# Fitting a nanobody to a Sulfolobales nucleotidyl transferase domain protein

The surface this nanobody covers is made of helices, strands and loops, with hydrophobic side chains lying beside charged ones. It belongs to a polymerase nucleotidyl transferase domain-containing protein from Sulfolobales.

Target sequence: MEDVISKRERERRKVIEIVRSYANSLKGKYTVFLIGSYARGDFNVWSDIDVLLIGDFQGNLLERLLRLDFPPGFEVIPLTENEFDKAIKKNKPIIWDVKNKGIVLRDDLNICKKYANTIQCVNPS

Starting nanobody: QLQLVESGGGLVQAGGSMRLSCAASRNIIYYPVGWHRQAPGKQRELVAKIFIVVTDYADSVKGRFTISRDNTKNTVYLQMNSLKVEDTAVYYCAARRNRYDPEYWGQGTQVTVSS

Structure prediction before any mutation:
């Protein structure tokens, strides 16, 4: 039991660090949350890396995803800060994903301080 | 375009070992990559899969085969130990850019295990 849990946690931490490195390589100002199964720890080899990316985006969802050109294996949700604020106020499902063991990887927009009353940012380093 | 090239196949005696390579034309660290095989008269089957550091194997090869990768060489490996005649097949590596895109496949490499 402990050996399996330790192996799973080592894998999770390696994934987190690789995703953090990618998030910090993005040019521009962003706040990036890891969410979903890798954040929760219930991933398998088939799981996508789910990422909430908050930034100064133009255009609709498809246009944003095409410009970002994220690698395969990522499932990206690209929101403007205004859209994130609206999602908080309407308690949209993405906010629940952030609250459910979401991990902040990068916070250029200072989201964690600005929304401290609503979300608790976790950054395991 | 992503291109994949398998190598390392050949003839080997039962009980022997062999390592296959899947060389990619670009960095594939964020690509889920699978090794598949197709024996004569059989359907193609997934043998092993790797995504970052997470792996999974078909039951028929667990404990004998190991999938790994070298990110500095953009290469995924399949180490095959304790080979059996029933492991004889053409082995393919495959990757998909995302869940909605077609898989990219290599041309395959023949592995023949003789008794």
């Amino acid at each position: 039991m402990e050996d399996v849990i330790s192996k799973r946690e080592r894998e999770r931490r390696k994934v987190i660090e690789i995703v953090r490195s990618y998030a910090n390589s993005l040019k521009g100002k962003y706040t990036v949350f890891l969410i979903g199964s890798y954040a929760r720890g219930d991933f398998n080899v088939w799981s996508d890396i789910d990422v909430l990316l908050i930034g100064d985006f133009q255009g609709n969802l498809l246009e944003r995803l095409l410009r970002l050109d994220f690698p395969p294996g990522f499932e990206v949700i690209p929101l403007t800060e205004n859209e994130f604020d609206k999602a908080i106020k309407k308690n949209k499902p993405i906010i629940w994903d952030v609250k459910n063991k979401g991990i902040v990887l990068r916070d250029d927009l200072n989201i964690c301080k600005k929304y401290a009353n609503t979300i608790q940012c976790v950054n395991p380093s | 375009q992503l291109q994949l090239v398998e190598s390392g196949g050949g003839l080997v005696q039962a009980g022997g070992s062999m390592r296959l390579s899947c060389a990619a034309s670009r960095n594939i660290i964020y690509y889920p990559v699978g090794w598949h095989r197709q024996a004569p008269g059989k359907q193609r089957e997934l043998v092993a899969k790797i995504f970052i550091v997470v792996t999974d194997y078909a039951d028929s090869v667990k404990g004998r085969f190991t999938i790994s990768r070298d990110n500095t060489k953009n290469t995924v490996y399949l180490q095959m130990n304790s080979l059996k005649v029933e492991d004889t097949a053409v082995y393919y590596c495959a990757a998909r850019r995302n869940r909605y895109d077609p898989e990219y496949w290599g041309q395959g490499t023949q592995v023949t295990v003789s008794s």

Every structure and every effect on binding here comes from computation, not measurement. Residues are numbered sequentially along each chain, without an antibody numbering scheme. Each mutant is built from and compared with the parent, the best design so far, and all changes are in the binder.

## The binder's CDR loops

What does Pro32Met + Val53Glu do? In the parent, Pro32 of CDR1 has no steady target contact, while Val53 of CDR2 rests against the target's helical Glu11 and Lys14.

Prediction: The mutant underperforms in silico, with no reliable bound pose. Glutamate may be repelled by target Glu11, or losing proline may loosen CDR1; the effects cannot be separated.

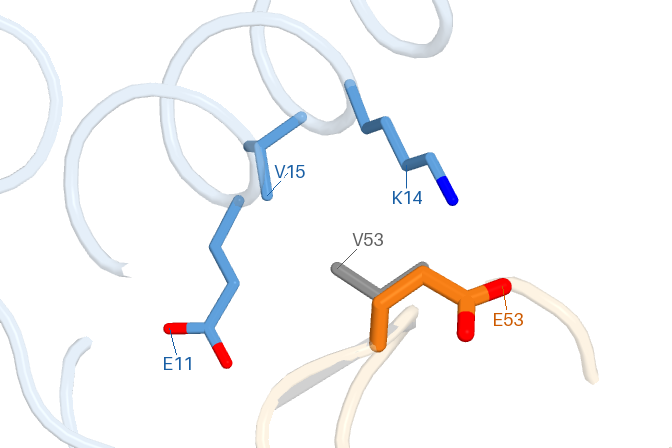
Val53Glu laid onto the parent's pose, with the old side chain gray, the new one orange, and target Glu11, Lys14 and Val15 blue. These views use one predicted model apiece and draw its polar contacts as dashes; a bond that most other predictions lack is treated as absent in the text.

Binder Tyr31 lies against target Pro72, and Arg99 in CDR3 forms salt bridges with target Asp48 and Glu75. How does Tyr31Arg + Arg99Tyr fare?

Prediction: The predicted effect is negative, and the binder's placement becomes uncertain. Position 31 loses its ring and position 99 its charge, and either could be responsible.

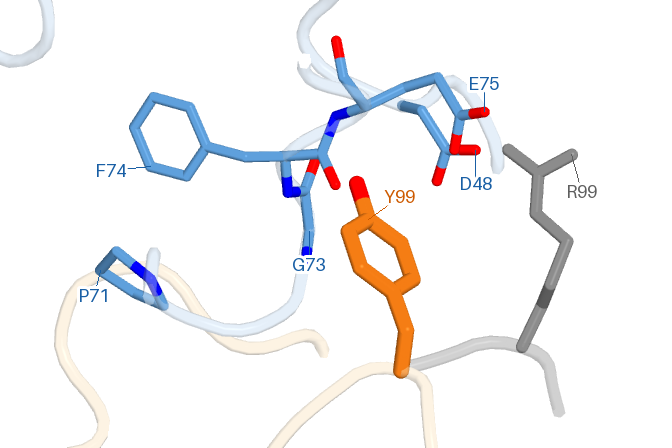
Arg99Tyr on the parent's pose, near target Asp48, Phe74 and Glu75.

Phe51 in CDR2 presses against target Ile49 and Gly73. What follows from Phe51Val?

Prediction: A predicted loss, with no dependable model of the complex. Valine is hydrophobic too, but probably too short to fill the space the ring occupies.

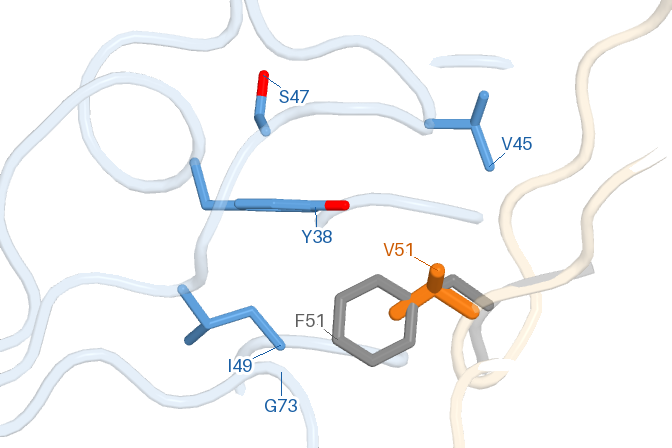
Phe51Val among target Tyr38, Val45, Ile49 and Gly73.

And Phe51Trp, which enlarges the ring facing target Ile49 and Gly73?

Prediction: This is also computed to be unfavorable, and no clear pose emerges. With smaller and larger side chains both disfavored, the site seems sized for phenylalanine.

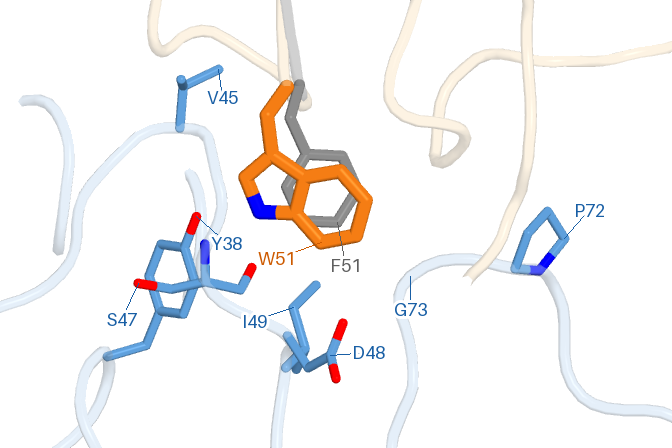
Phe51Trp on the parent's pose, near target Tyr38, Ile49 and Gly73.

Tyr30 in CDR1 contacts target Pro71. What happens with Tyr30Ala + Phe51Trp, which trims this residue while enlarging the ring beside target Ile49 and Gly73?

Prediction: The pair is predicted to be deleterious and cannot be placed with confidence. Alanine does not rescue Phe51Trp, but its own effect remains unknown.

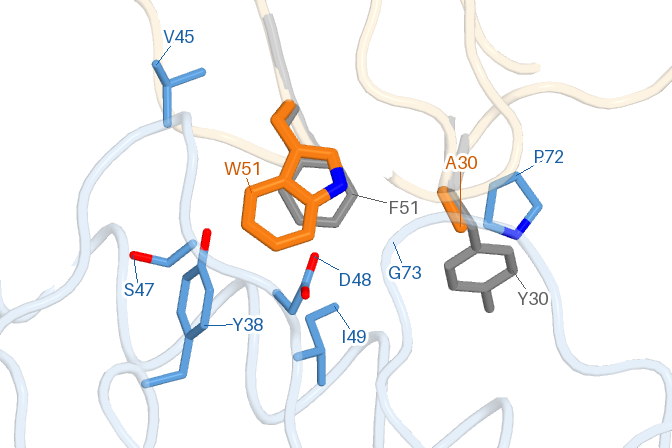
Tyr30Ala + Phe51Trp on the parent's pose, with target Ile49, Pro72 and Gly73.

Arg96 in CDR3 makes no lasting contact with the target. What is the effect of Arg96Lys?

Prediction: It is predicted to be neutral, and the parent is kept. Lys96 grazes target Pro72, while binder Arg99 loses its salt bridge to target Asp48. That bridge may therefore be dispensable.

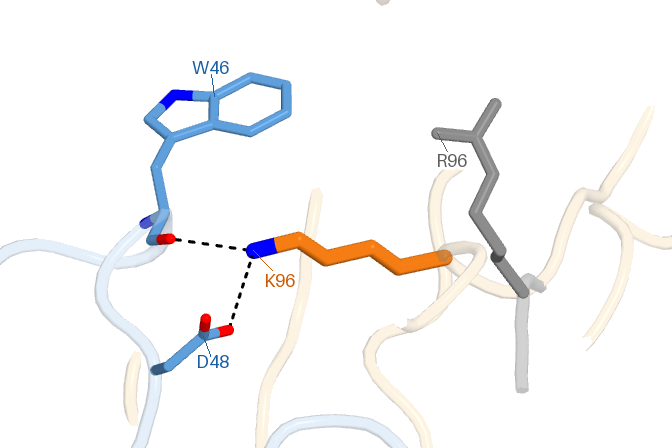
Arg96Lys with target Trp46 and Asp48.

Binder Tyr30 touches target Pro71, and binder Arg99 pairs with target Asp48 and Glu75. How does Tyr30Arg + Arg99Glu compare?

Prediction: It underperforms in silico, leaving the pose unresolved. Glutamate would face acidic residues, and arginine would bring charge to a nonpolar contact. Both are plausible costs, and neither is isolated.

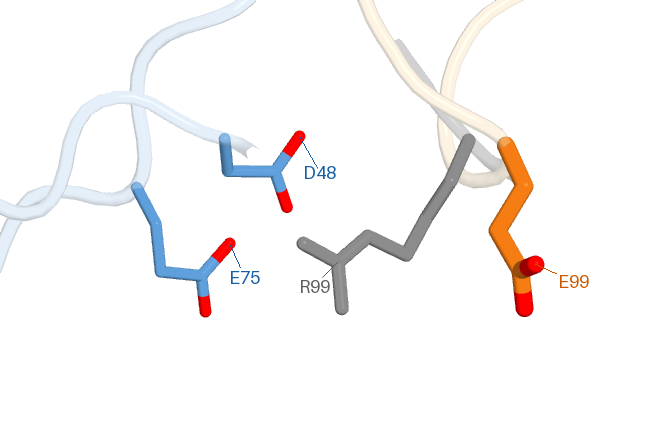
Arg99Glu on the parent's pose, facing target Asp48 and Glu75.

What does Tyr31Leu do, swapping the ring on target Pro72 for a branched aliphatic group?

Prediction: The change is computed to be unfavorable, without a trustworthy pose. Aromatic faces stack well against proline rings, an interaction leucine probably cannot replace.

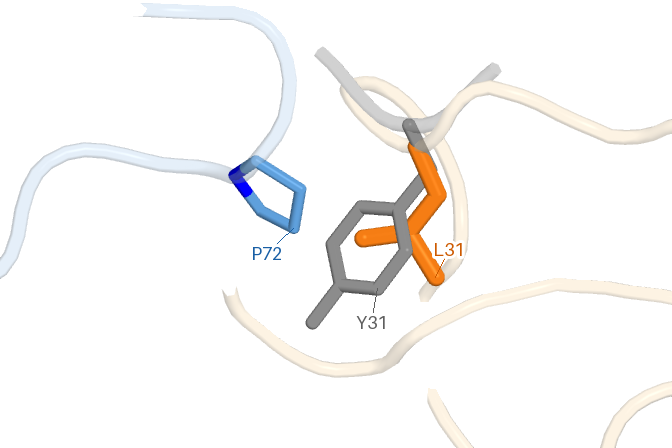
Tyr31Leu beside target Pro72.

Asn98 in CDR3 only brushes target Pro72. What comes of Asn98Leu?

Prediction: The result is a predicted loss, and the bound arrangement is uncertain. So faint a contact does not explain this; the polar amide may help shape the loop.

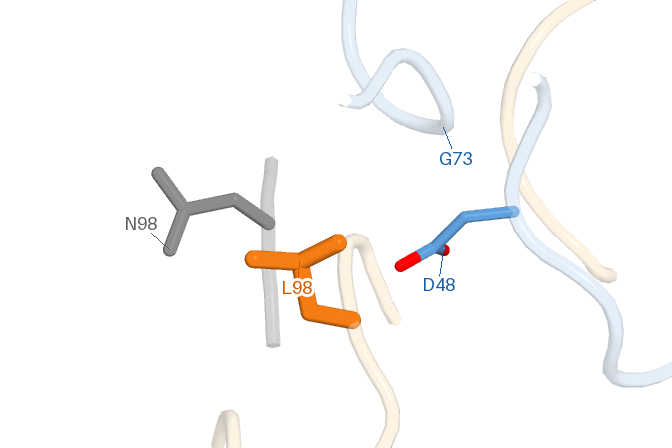
Asn98Leu with target Asp48 and Gly73.

Ile52 in CDR2 just reaches target Ile18 and Ile49. How does Ile52Val, shorter by a carbon, perform?

Prediction: The predicted effect is negative, with no convincing pose. A side chain already at the limit of its reach may lose this hydrophobic surface when shortened.

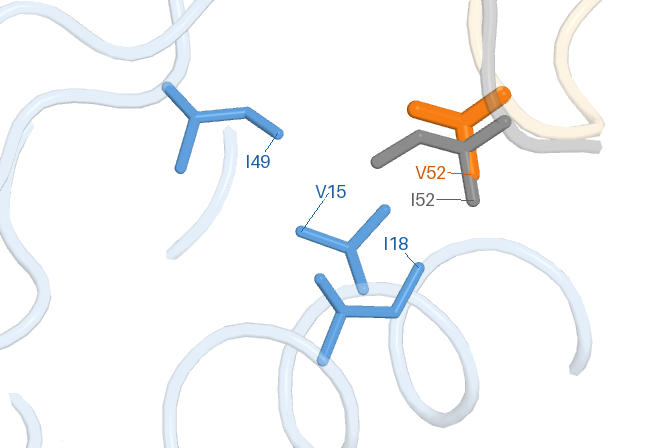
Ile52Val near target Val15, Ile18 and Ile49.

## CDR1 and the target's proline loop

What happens when Tyr30Pro replaces the binder ring lying on target Pro71?

Prediction: Proline is predicted to be deleterious, and the binder has no well-defined position. It removes the aromatic ring and the backbone NH and restricts the loop's shape, any of which could matter.

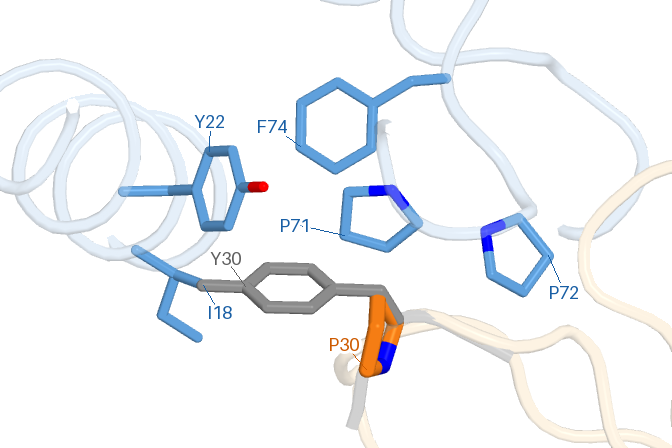
Tyr30Pro on the parent's pose, near target Ile18, Tyr22, Pro71 and Phe74.

Binder Tyr31 covers target Pro72. What does Tyr31Arg do by itself?

Prediction: It underperforms in silico and yields no reliable pose. As with leucine, the missing ring is the likely cause. The earlier Tyr31Arg + Arg99Tyr result therefore says little about position 99.

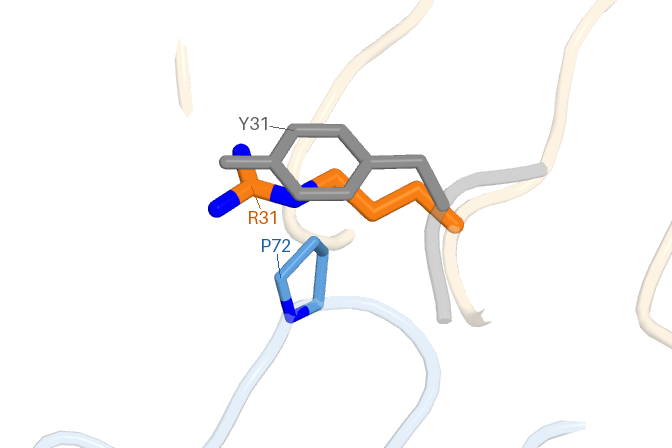
Tyr31Arg on the parent's pose, beside target Pro72.

What about Tyr30Phe, which removes the hydroxyl from the ring touching target Pro71?

Prediction: This gives a large predicted gain, and the mutant becomes the parent. Phe30 nestles among target Ile18, Tyr22, Ile49, Pro71 and Phe74, and its backbone hydrogen-bonds to the backbone of target Gly73. Burying a hydroxyl without a partner is costly, so removing it probably lets the ring settle into this largely nonpolar pocket.

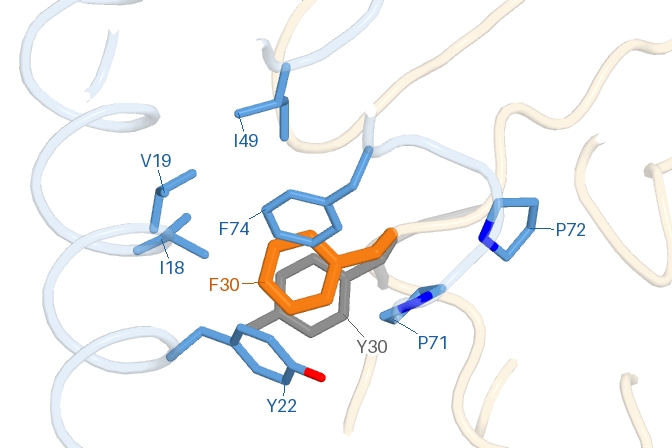
Tyr30Phe among target Ile18, Tyr22, Ile49, Pro71 and Phe74.

## Around target Trp46 and Pro72

In the Phe30 parent, binder Pro32 skims target Gly73, and binder Ile52 sits against target Val15 and Ile18. How does Pro32Lys + Ile52Leu fare?

Prediction: The pair is computed to be unfavorable. Lys32 meets target Trp46 and forms a salt bridge with Asp48, while Leu52 only grazes target Ile18 and Ile49. Binder Thr55 gains hydrogen bonding to target Lys7. Binder Phe30 picks up target Pro72 but loses Ile18, Tyr22 and Ile49, suggesting that the new polar contacts do not repay the lost hydrophobic packing.

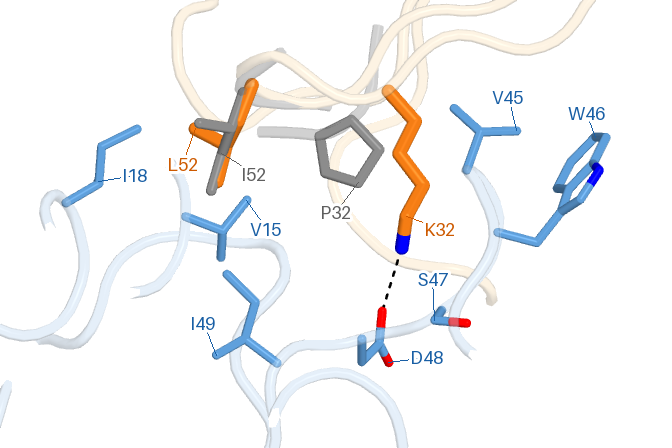
Pro32Lys + Ile52Leu with target Val15, Ile18, Trp46 and Asp48.

Arg96 and Arg97 in CDR3 each make glancing contact with target Pro72. What is the effect of Arg96Gly + Arg97Glu?

Prediction: The mutant outperforms in silico, and both changes join Phe30 in the parent. Gly96 has no steady contact, Glu97 lies against target Pro72, and binder Asn98 now rests on target Trp46 and hydrogen-bonds to its backbone. Added flexibility or reduced positive charge may let CDR3 sit differently, but neither change can be credited alone.

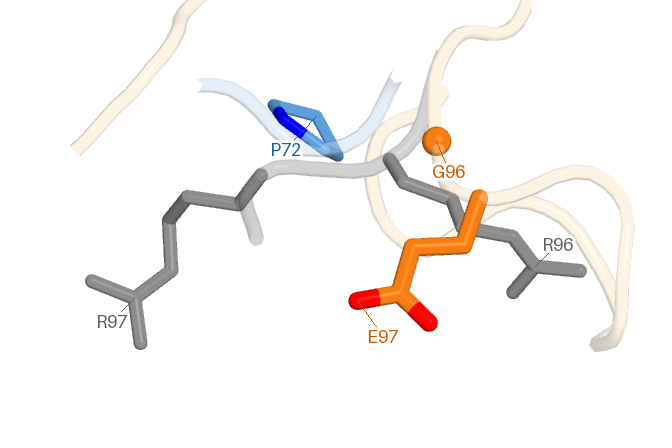
Arg96Gly + Arg97Glu near target Pro72, with the previous binder laid onto the new pose.

Binder Pro32 now sits against target Gly73. What does Pro32Lys alone do in this parent?

Prediction: The predicted effect is negative. Lys32 contacts target Trp46, hydrogen-bonds to its backbone and forms a salt bridge with Asp48. However, binder Asn98 loses its hold on Trp46, and binder Arg99 gains contact with Trp46 while losing its bridge to target Glu75. Lysine appears to compete with CDR3 for the same loop, and proline's rigidity may also be missed.

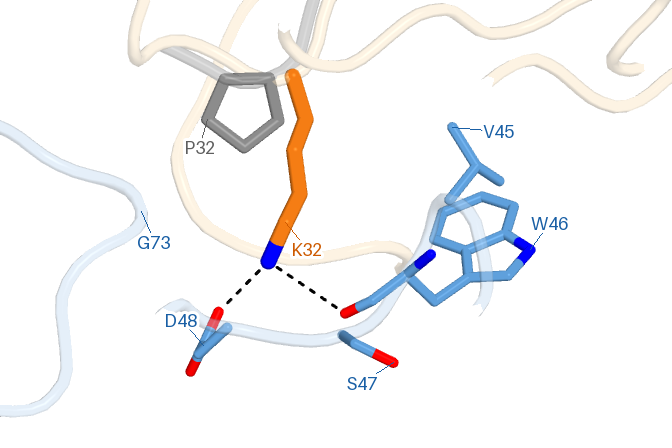
Pro32Lys with target Trp46, Asp48 and Gly73.

Binder Tyr31 still lies on target Pro72. How does Tyr31Trp compare?

Prediction: It is predicted to be neutral, so tyrosine stays. Trp31 keeps the proline contact, although binder Arg99 loses its bridge to target Glu75. Set beside leucine and arginine, this suggests that an aromatic face is what counts here.

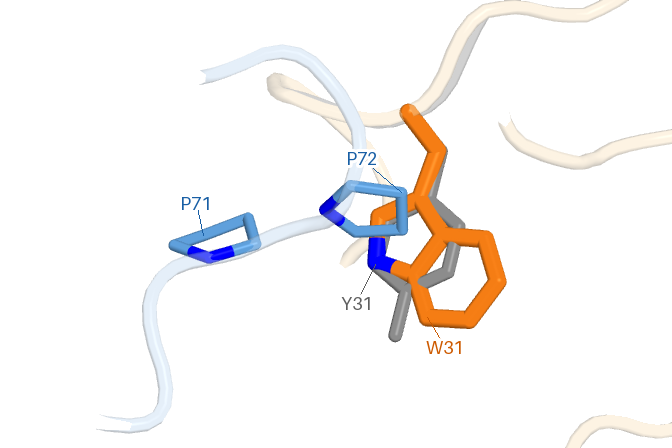
Tyr31Trp beside target Pro71 and Pro72.

## Along the target helix bearing Ile18

Binder Ile52 now contacts target Val15, Ile18 and Ile49, with binder Pro32 against target Gly73. What does Pro32Lys + Ile52Leu do with Gly96 and Glu97 in place?

Prediction: A large predicted loss follows, and the binder shifts on the target. Lys32 again engages target Trp46 and Asp48, while binder Asn98 loses Trp46 and binder Arg99 loses its bridge to Glu75. Leu52 keeps target Val15 and Ile49 but not Ile18. Since Pro32Lys alone costs less in this parent, leucine seems to add to the damage, perhaps because its branching fits the helix poorly.

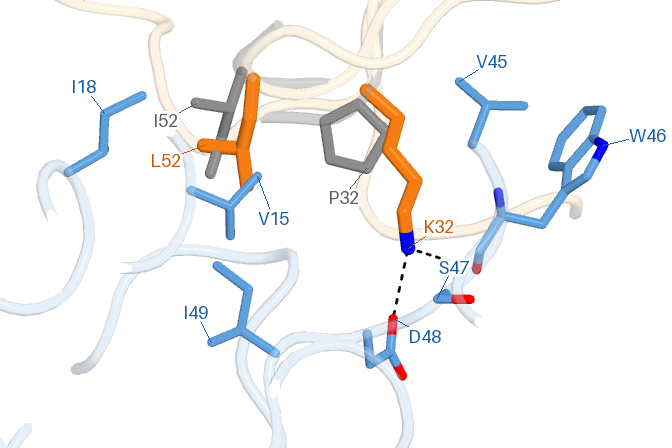
Pro32Lys + Ile52Leu with target Val15, Ile18, Trp46, Asp48 and Ile49.

Ile29 in CDR1 lightly touches target Ile18. What follows from Ile29Arg?

Prediction: The change is predicted to be deleterious. Arg29 touches Ile18 just as lightly, but binder Phe30 loses target Ile49 and binder Arg99 loses its bridge to target Glu75. The cost is probably indirect, arising from how the neighboring ring and the other loops are seated.

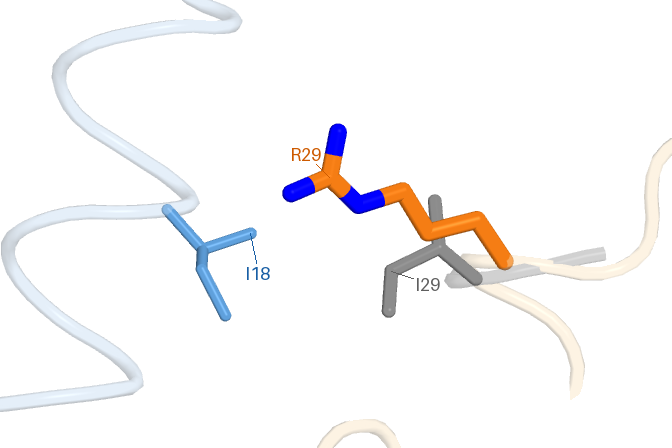
Ile29Arg beside target Ile18.

## The whole interface

The best design carries Tyr30Phe + Arg96Gly + Arg97Glu. It far outperforms the starting nanobody in silico, and its interface is modelled with confidence.

Final sequence: QLQLVESGGGLVQAGGSMRLSCAASRNIIFYPVGWHRQAPGKQRELVAKIFIVVTDYADSVKGRFTISRDNTKNTVYLQMNSLKVEDTAVYYCAAGENRYDPEYWGQGTQVTVSS

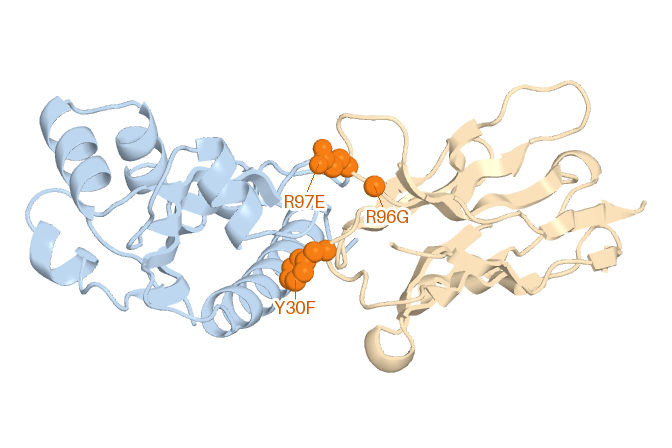
The final complex, with the target pale blue, the binder pale orange, and Tyr30Phe + Arg96Gly + Arg97Glu as orange spheres.

Above all, the predictions favor phenylalanine at binder position 30, filling the pocket formed by target Ile18, Tyr22, Ile49, Pro71 and Phe74. Beside it they favor tyrosine or tryptophan at 31, against target Pro72, and retaining Ile29 and Pro32. In CDR2, shape appears to matter as well as hydrophobicity: phenylalanine is preferred at 51 and isoleucine at 52.

Binder Leu46, Lys49, Val54 and Asp56 cover the target loop holding Phe43, Val45 and Trp46, though their preferences are untested, and binder Val53 meets the helix. In CDR3, the favored arrangement combines Gly96 and Glu97 with a polar Asn98 at target Trp46. Binder Arg99 pairs with target Glu75, so a positive charge looks suitable there, although it is never changed alone.

The predictions argue against resizing the hydrophobic residues at 51 and 52, removing the rings at 30 and 31, or placing a long cationic side chain at 29 or 32. They also disfavor adding a salt bridge at the expense of packing and hydrogen bonds already in place.